# Mutations in a nanobody against an SCP2 domain protein

The target was an SCP2 sterol-binding domain-containing protein from Alphaproteobacteria.

Target sequence: MLERLPDLVNGNAVLVRRGRHLSTTFLVEAGPRAWLVHVHEGRITSVEPGPFRMASWSFALRGTAEGWAKFWQPVPPPYYQDLFGLLRQGELRFEGDLLPLWANIVYVKGVMGALRGNRGEP

Starting nanobody, numbered sequentially along the chain: QVKLEESGGGLVQAGGSLRLSCAASGRTSDIDLTGWFRQTPGKERELVAAIIGIGDSAHYADSVKGRFTISRDNAKSTVYLQMNSLKPEDTAVYYCAAYVDNSDYIYWGPGTQVTVSS

All structures and changes in binding described here were predicted by computation, and none was measured.

1. I52->Y + A98->V was predicted to impair binding severely, so the starting design remained the parent. In CDR2, I52 had rested against target L98 and W102, while A98 in CDR3 only grazed W102. The variant could not be placed reliably on the target. Both mutations added bulk, so crowding near W102 was plausible, but neither could be singled out.

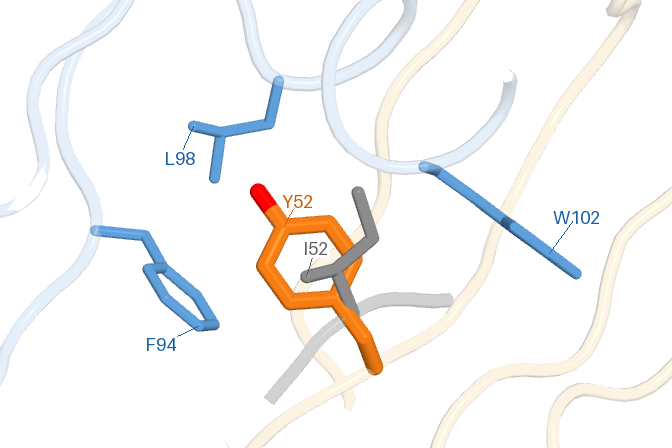
I52->Y laid onto the parent's pose near target F94, L98 and W102, with the old side chain gray, the new one orange and target residues blue. The close-ups each come from a single predicted structure, whose polar contacts are dashed; a bond that most other predictions lack is treated as absent in the text.

2. D101->E was expected to enhance affinity, and this variant became the parent. The CDR3 aspartate had formed a salt bridge with target R88 while lying close to the like charge of target D82. Glutamate kept the bridge and packed against target D82 and F84. Binder N102 also gained a backbone hydrogen bond to D82, and binder D32 no longer sat close to that carboxylate. The extra methylene probably allowed better spacing of the charges.

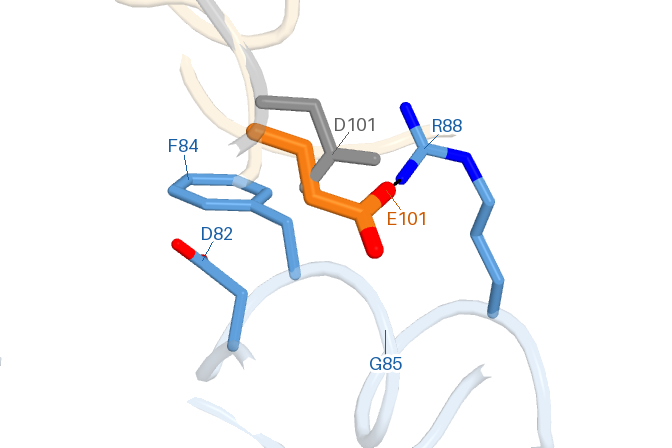
D101->E beside target D82, F84, G85 and R88.

3. With I106->A, computed binding went down sharply, and the mutation was dropped. The CDR3 isoleucine had packed against target V106, whereas alanine made no lasting contact. Binder F37, Y99 and E101 also lost their packing on target A103, D82 and F84, respectively, suggesting that this side chain helped seat the wider interface.

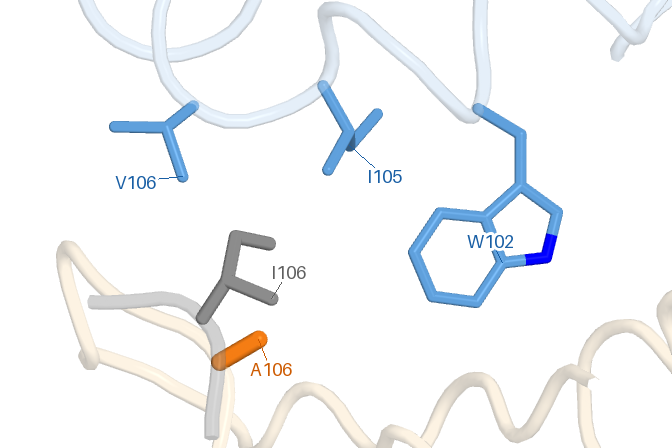
I106->A beside target W102, I105 and V106.

4. S29->F + I106->A was far inferior to the parent by the score. S29 in CDR1 had made no regular contact, and alanine again removed the side chain that met target V106. No dependable binding mode emerged. I106->A had been damaging enough alone, and the added phenylalanine did not rescue it.

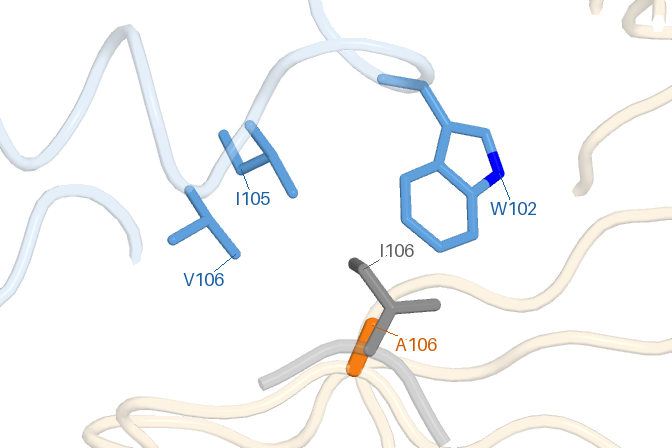
I106->A laid onto the parent's pose near target W102, I105 and V106.

5. D104->G + Y105->F was predicted to destabilize the complex greatly and was not kept. In CDR3, D104 had formed a salt bridge with target K109, and Y105 had just brushed target V106. The variant's placement was uncertain. Losing the carboxylate and loosening the loop with glycine offered a likely explanation, although the lost tyrosine hydroxyl could also have mattered.

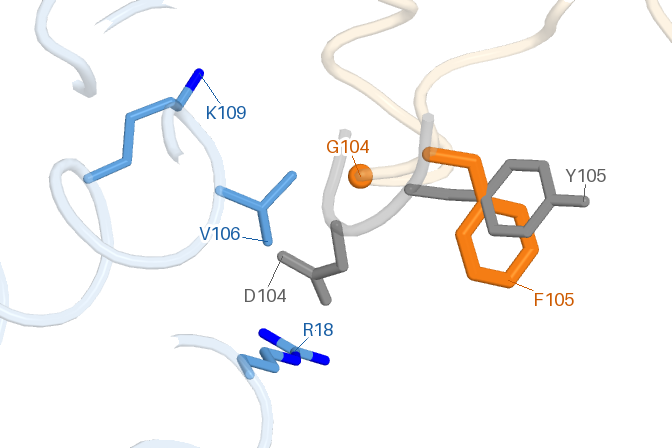
D104->G + Y105->F beside target R18, V106 and K109.

6. L33->Y + N102->V was expected to reduce affinity markedly, and the parent stood. L33 in CDR1 had nestled among target F84, W102 and I105, while N102 in CDR3 made a backbone hydrogen bond to target D82. No trustworthy pose was found. Tyrosine may have been too large for that hydrophobic cluster, or the branched valine may have strained CDR3.

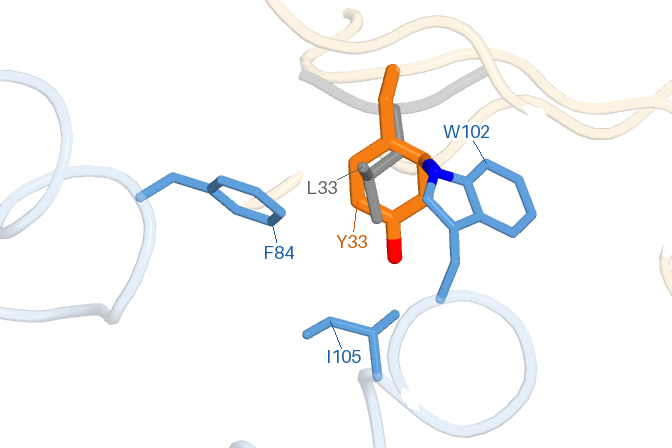
L33->Y beside target F84, W102 and I105.

7. Computed binding fell steeply with T34->K + Y99->E, and both were discarded. T34 in CDR1 had no stable contact in the parent, but Y99 in CDR3 hydrogen-bonded to target D82 and K109 and packed against D82, F84, I105 and V106. The variant had no well-defined pose. Replacing the ring with a negative charge near D82 was probably costly, though the lysine's share remained unknown.

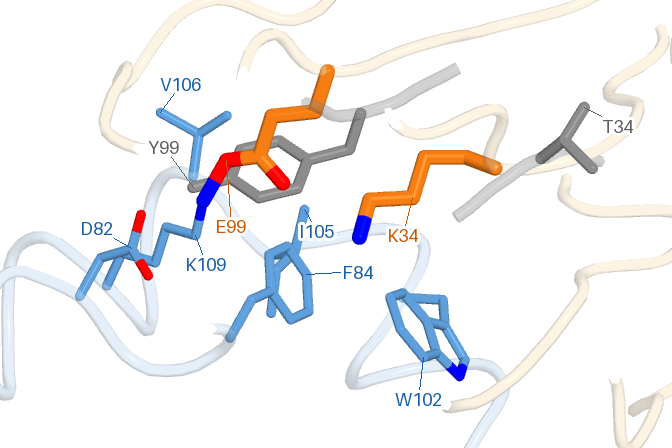
T34->K + Y99->E beside target D82, F84, W102, I105, V106 and K109.

8. I54->L + E101->D was inferior by the score and was set aside. I54 in CDR2 had packed against target L87 and R88, which the differently branched leucine scarcely reached. Aspartate retained the bridge to R88, but both it and binder D32 again lay near target D82. Looser packing and renewed repulsion could each have contributed.

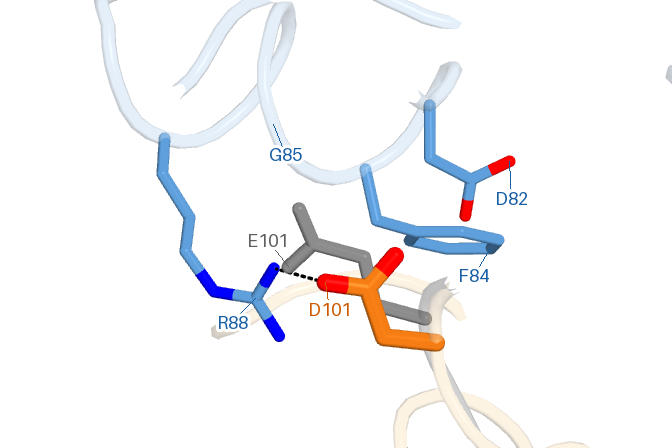
E101->D beside target D82, F84, G85 and R88.

9. L33->T + E101->D was predicted to impair binding greatly, leaving the parent unchanged. The new contacts could not be established. Threonine, shorter and more polar than leucine, presumably covered target F84, W102 and I105 poorly, and the second mutation undid the earlier gain at binder position 101.

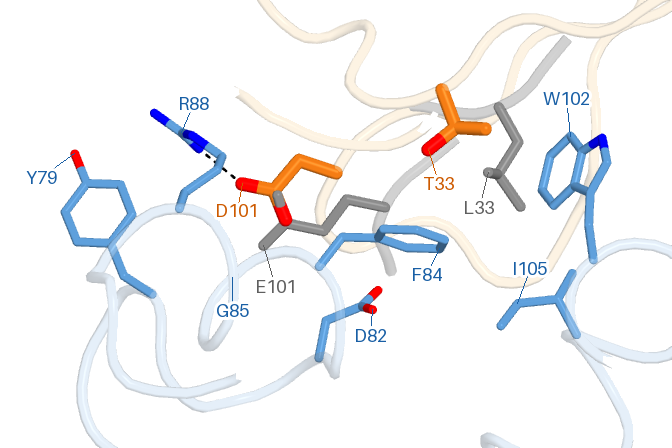
L33->T + E101->D beside target D82, F84, R88, W102 and I105.

10. N102->G left computed binding about the same and was not adopted. Glycine preserved the backbone hydrogen bond to target D82 and added one to target K109. Because this CDR3 contact ran through the main chain, the asparagine side chain appeared dispensable in this parent.

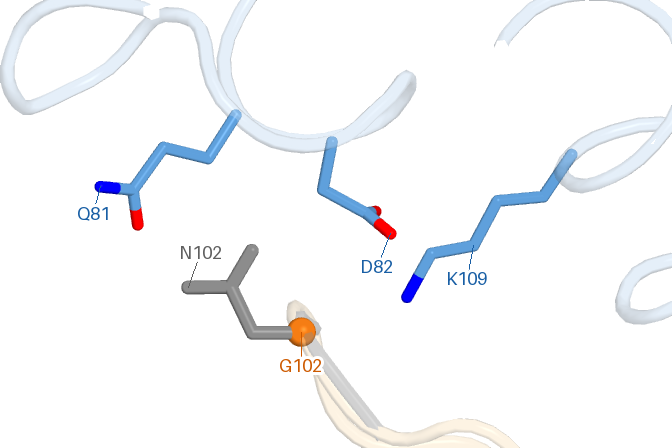
N102->G beside target Q81, D82 and K109.

11. D30->S + G55->L was predicted to stabilize the complex, and both mutations passed into the parent. D30 in CDR1 had only skimmed target R88, and serine made no persistent contact. In CDR2, leucine reached target L87 from a position where glycine had no steady partner. Added hydrophobic packing was a reasonable explanation, but it was not separated from the removal of a negative charge.

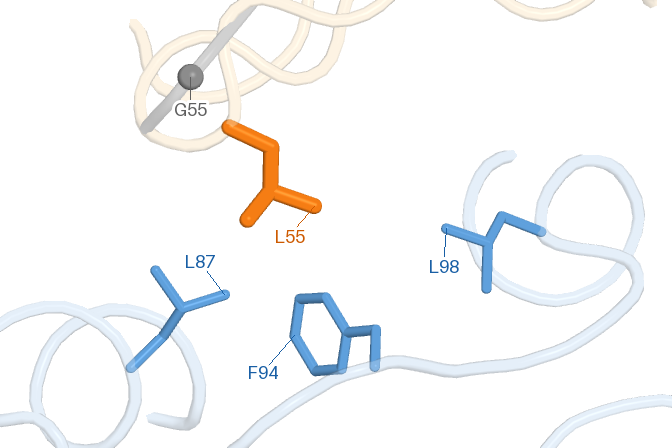
G55->L beside target L87, F94 and L98.

12. Y99->Q was expected to reduce affinity greatly and was rejected. Glutamine kept only the packing on target I105, losing the hydrogen bonds to target D82 and K109 and the packing on D82, F84 and V106. Binder F37, E101 and S103 also lost contacts with target A103, F84 and K109, respectively, and binder D32 again lay near D82. A flexible amide apparently could not replace a ring that served both polar and nonpolar partners.

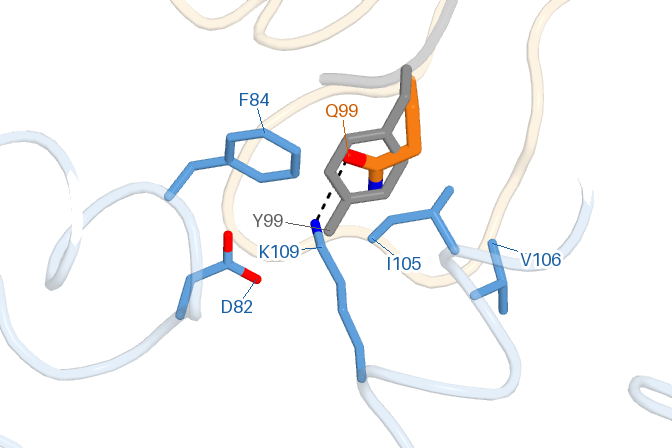
Y99->Q beside target D82, F84, I105, V106 and K109.

13. With T34->L + E101->D, computed binding went down, and the parent was retained. Leucine, like threonine, made only glancing contact with target W102. Aspartate kept the bridge to target R88 but traded packing on target D82 and F84 for a close approach of like charges. That trade was the likelier cause, since it reversed the mutation of variant 2.

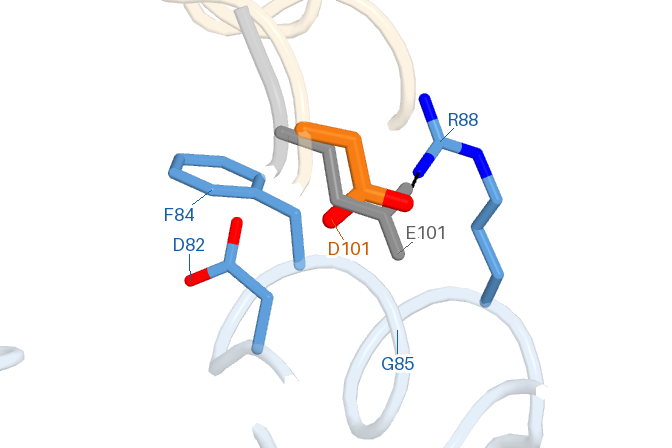
E101->D among target D82, F84, G85 and R88.

14. T34->L + L55->M was about level with the parent by the score, and neither was carried forward. Binder position 34 still hardly touched target W102. Methionine at 55 exchanged the contact with target L87 for contacts with target F94 and L98, suggesting that this hydrophobic patch could be covered in more than one way.

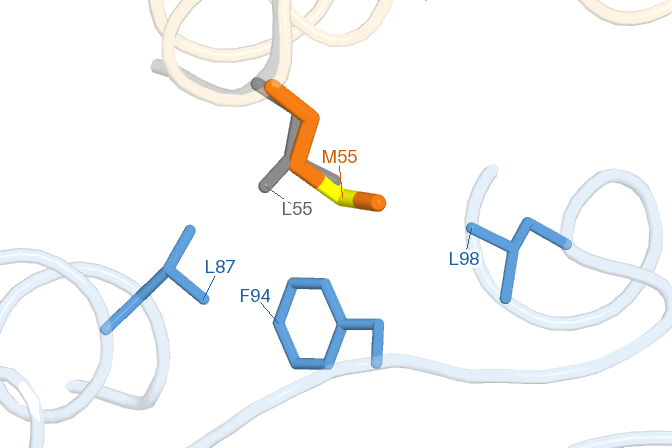
L55->M beside target L87, F94 and L98.

15. S103->N was predicted to leave binding essentially unchanged, so serine stayed. Both residues made a backbone hydrogen bond from CDR3 to target K109, an interaction that seemed indifferent to which small polar side chain was present.

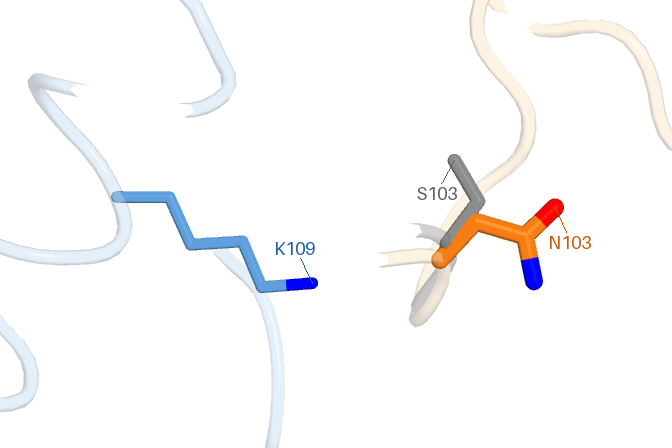
S103->N beside target K109.

16. G53->F + E101->R was superior by the score and became the parent. Neither glycine nor phenylalanine at CDR2 position 53 made sustained contact with the target. Arginine gave up the salt bridge to target R88 and the packing on target D82 and F84, lying instead against R88 despite their like charges. Binder D32 also came close to D82 again. Arginines can stack, and replacing glycine can stiffen a loop, but the contacts did not explain the gain.

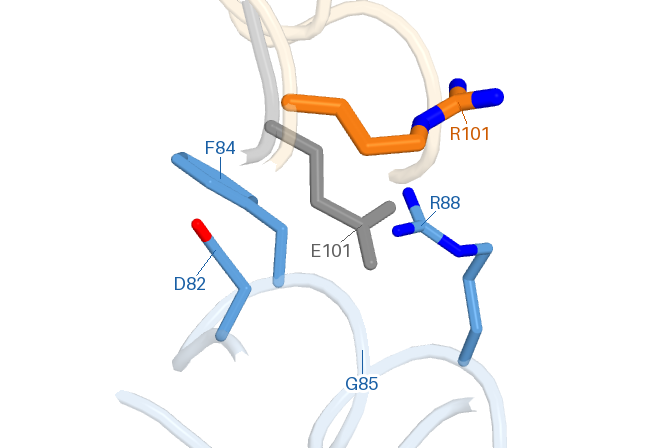
E101->R beside target D82, F84, G85 and R88.

17. H59->L was predicted to destabilize the complex and was dropped. Leucine packed against target L98 and W102, as the CDR2 histidine had. However, binder L33 lost its packing on target F84, and binder A50 lost its packing on W102. The change in shape may have shifted how the nanobody sat around the tryptophan.

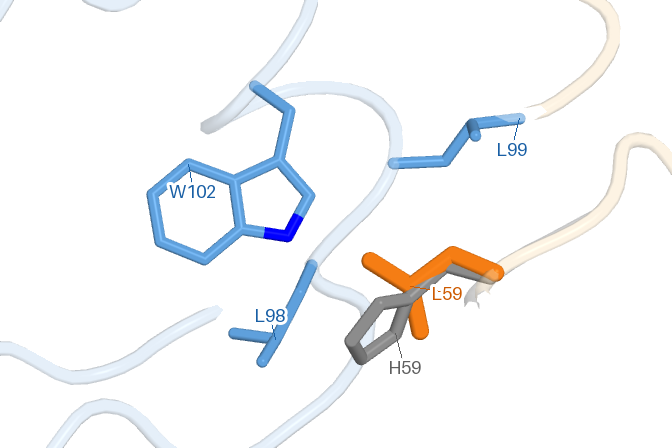
H59->L beside target L98, L99 and W102.

18. H59->F + N102->H was predicted to impair binding severely, and neither was kept. Phenylalanine still met target L98 and W102. Histidine preserved asparagine's hydrogen bonds to target Q81 and D82, adding packing on Q81 and a backbone hydrogen bond to target K109. Binder R101 lost its packing on target R88, but the contacts gave little account of so large a decline.

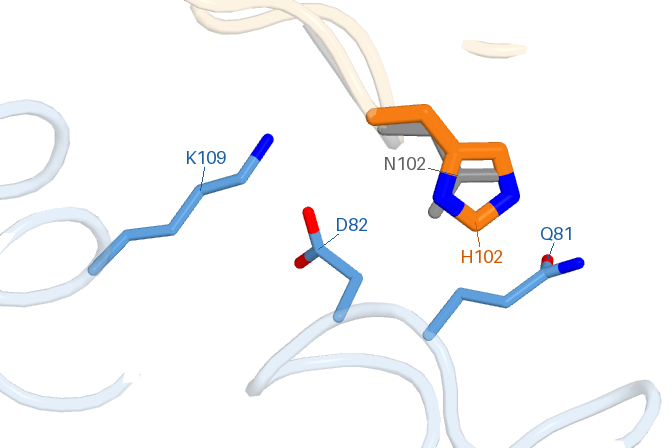
N102->H beside target Q81, D82 and K109.

19. R101->D was expected to leave affinity about the same, and arginine remained. Aspartate restored the salt bridge to target R88 but lay near target D82, exchanging one like-charge pairing for another. This tie hinted that the gain in variant 16 did not depend on arginine, although G53->F was never tried alone.

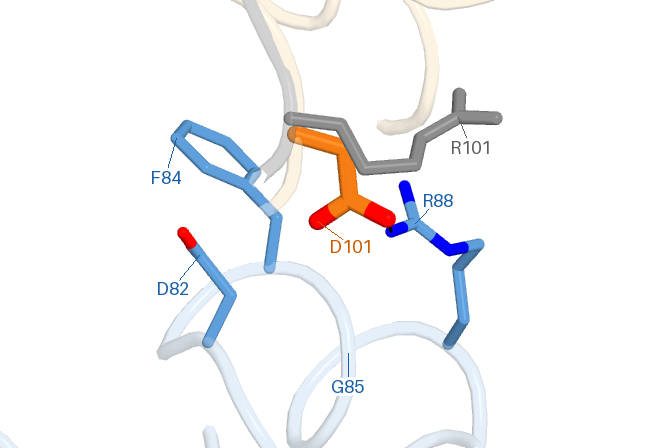
R101->D beside target D82, F84, G85 and R88.

The best design overall was variant 16, which carried D30->S + G53->F + G55->L + D101->R relative to the start and was far superior to it by the score.

Final sequence: QVKLEESGGGLVQAGGSLRLSCAASGRTSSIDLTGWFRQTPGKERELVAAIIFILDSAHYADSVKGRFTISRDNAKSTVYLQMNSLKPEDTAVYYCAAYVRNSDYIYWGPGTQVTVSS

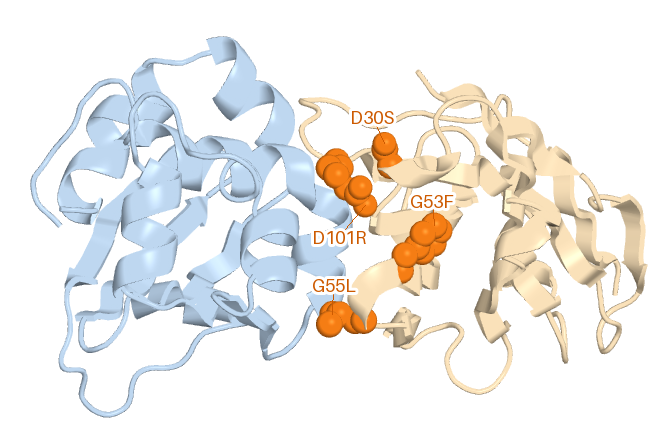
The whole final complex, with the target pale blue, the binder pale orange and the side chains that differ from the start as orange spheres.

The predictions favored a binder that covered the target's hydrophobic helical surface with closely fitting side chains. Binder L33, L47, A50, I52 and H59 surrounded target W102, and binder I106 met target V106. Binder I54 and L55 covered target L87, and methionine also appeared acceptable at 55. Tyrosine was strongly favored at binder position 99, where it joined packing on target F84, I105 and V106 to hydrogen bonds with D82 and K109.

At the polar edge, the favored designs paired binder D32 with target R88 and binder D104 with target K109. Binder positions 102 and 103 supplied backbone hydrogen bonds and tolerated glycine and asparagine, respectively. Position 101 had no simple charge rule: glutamate outperformed aspartate in the starting design, while arginine and aspartate were comparable alongside F53.

The clearest changes to avoid were shortening binder I106 to alanine, removing the ring of Y99 and replacing H59 with leucine. On the weaker evidence of paired mutations, the predictions also disfavored tyrosine or threonine at 33, added bulk at 52 and 98, and loss of the carboxylate at 104.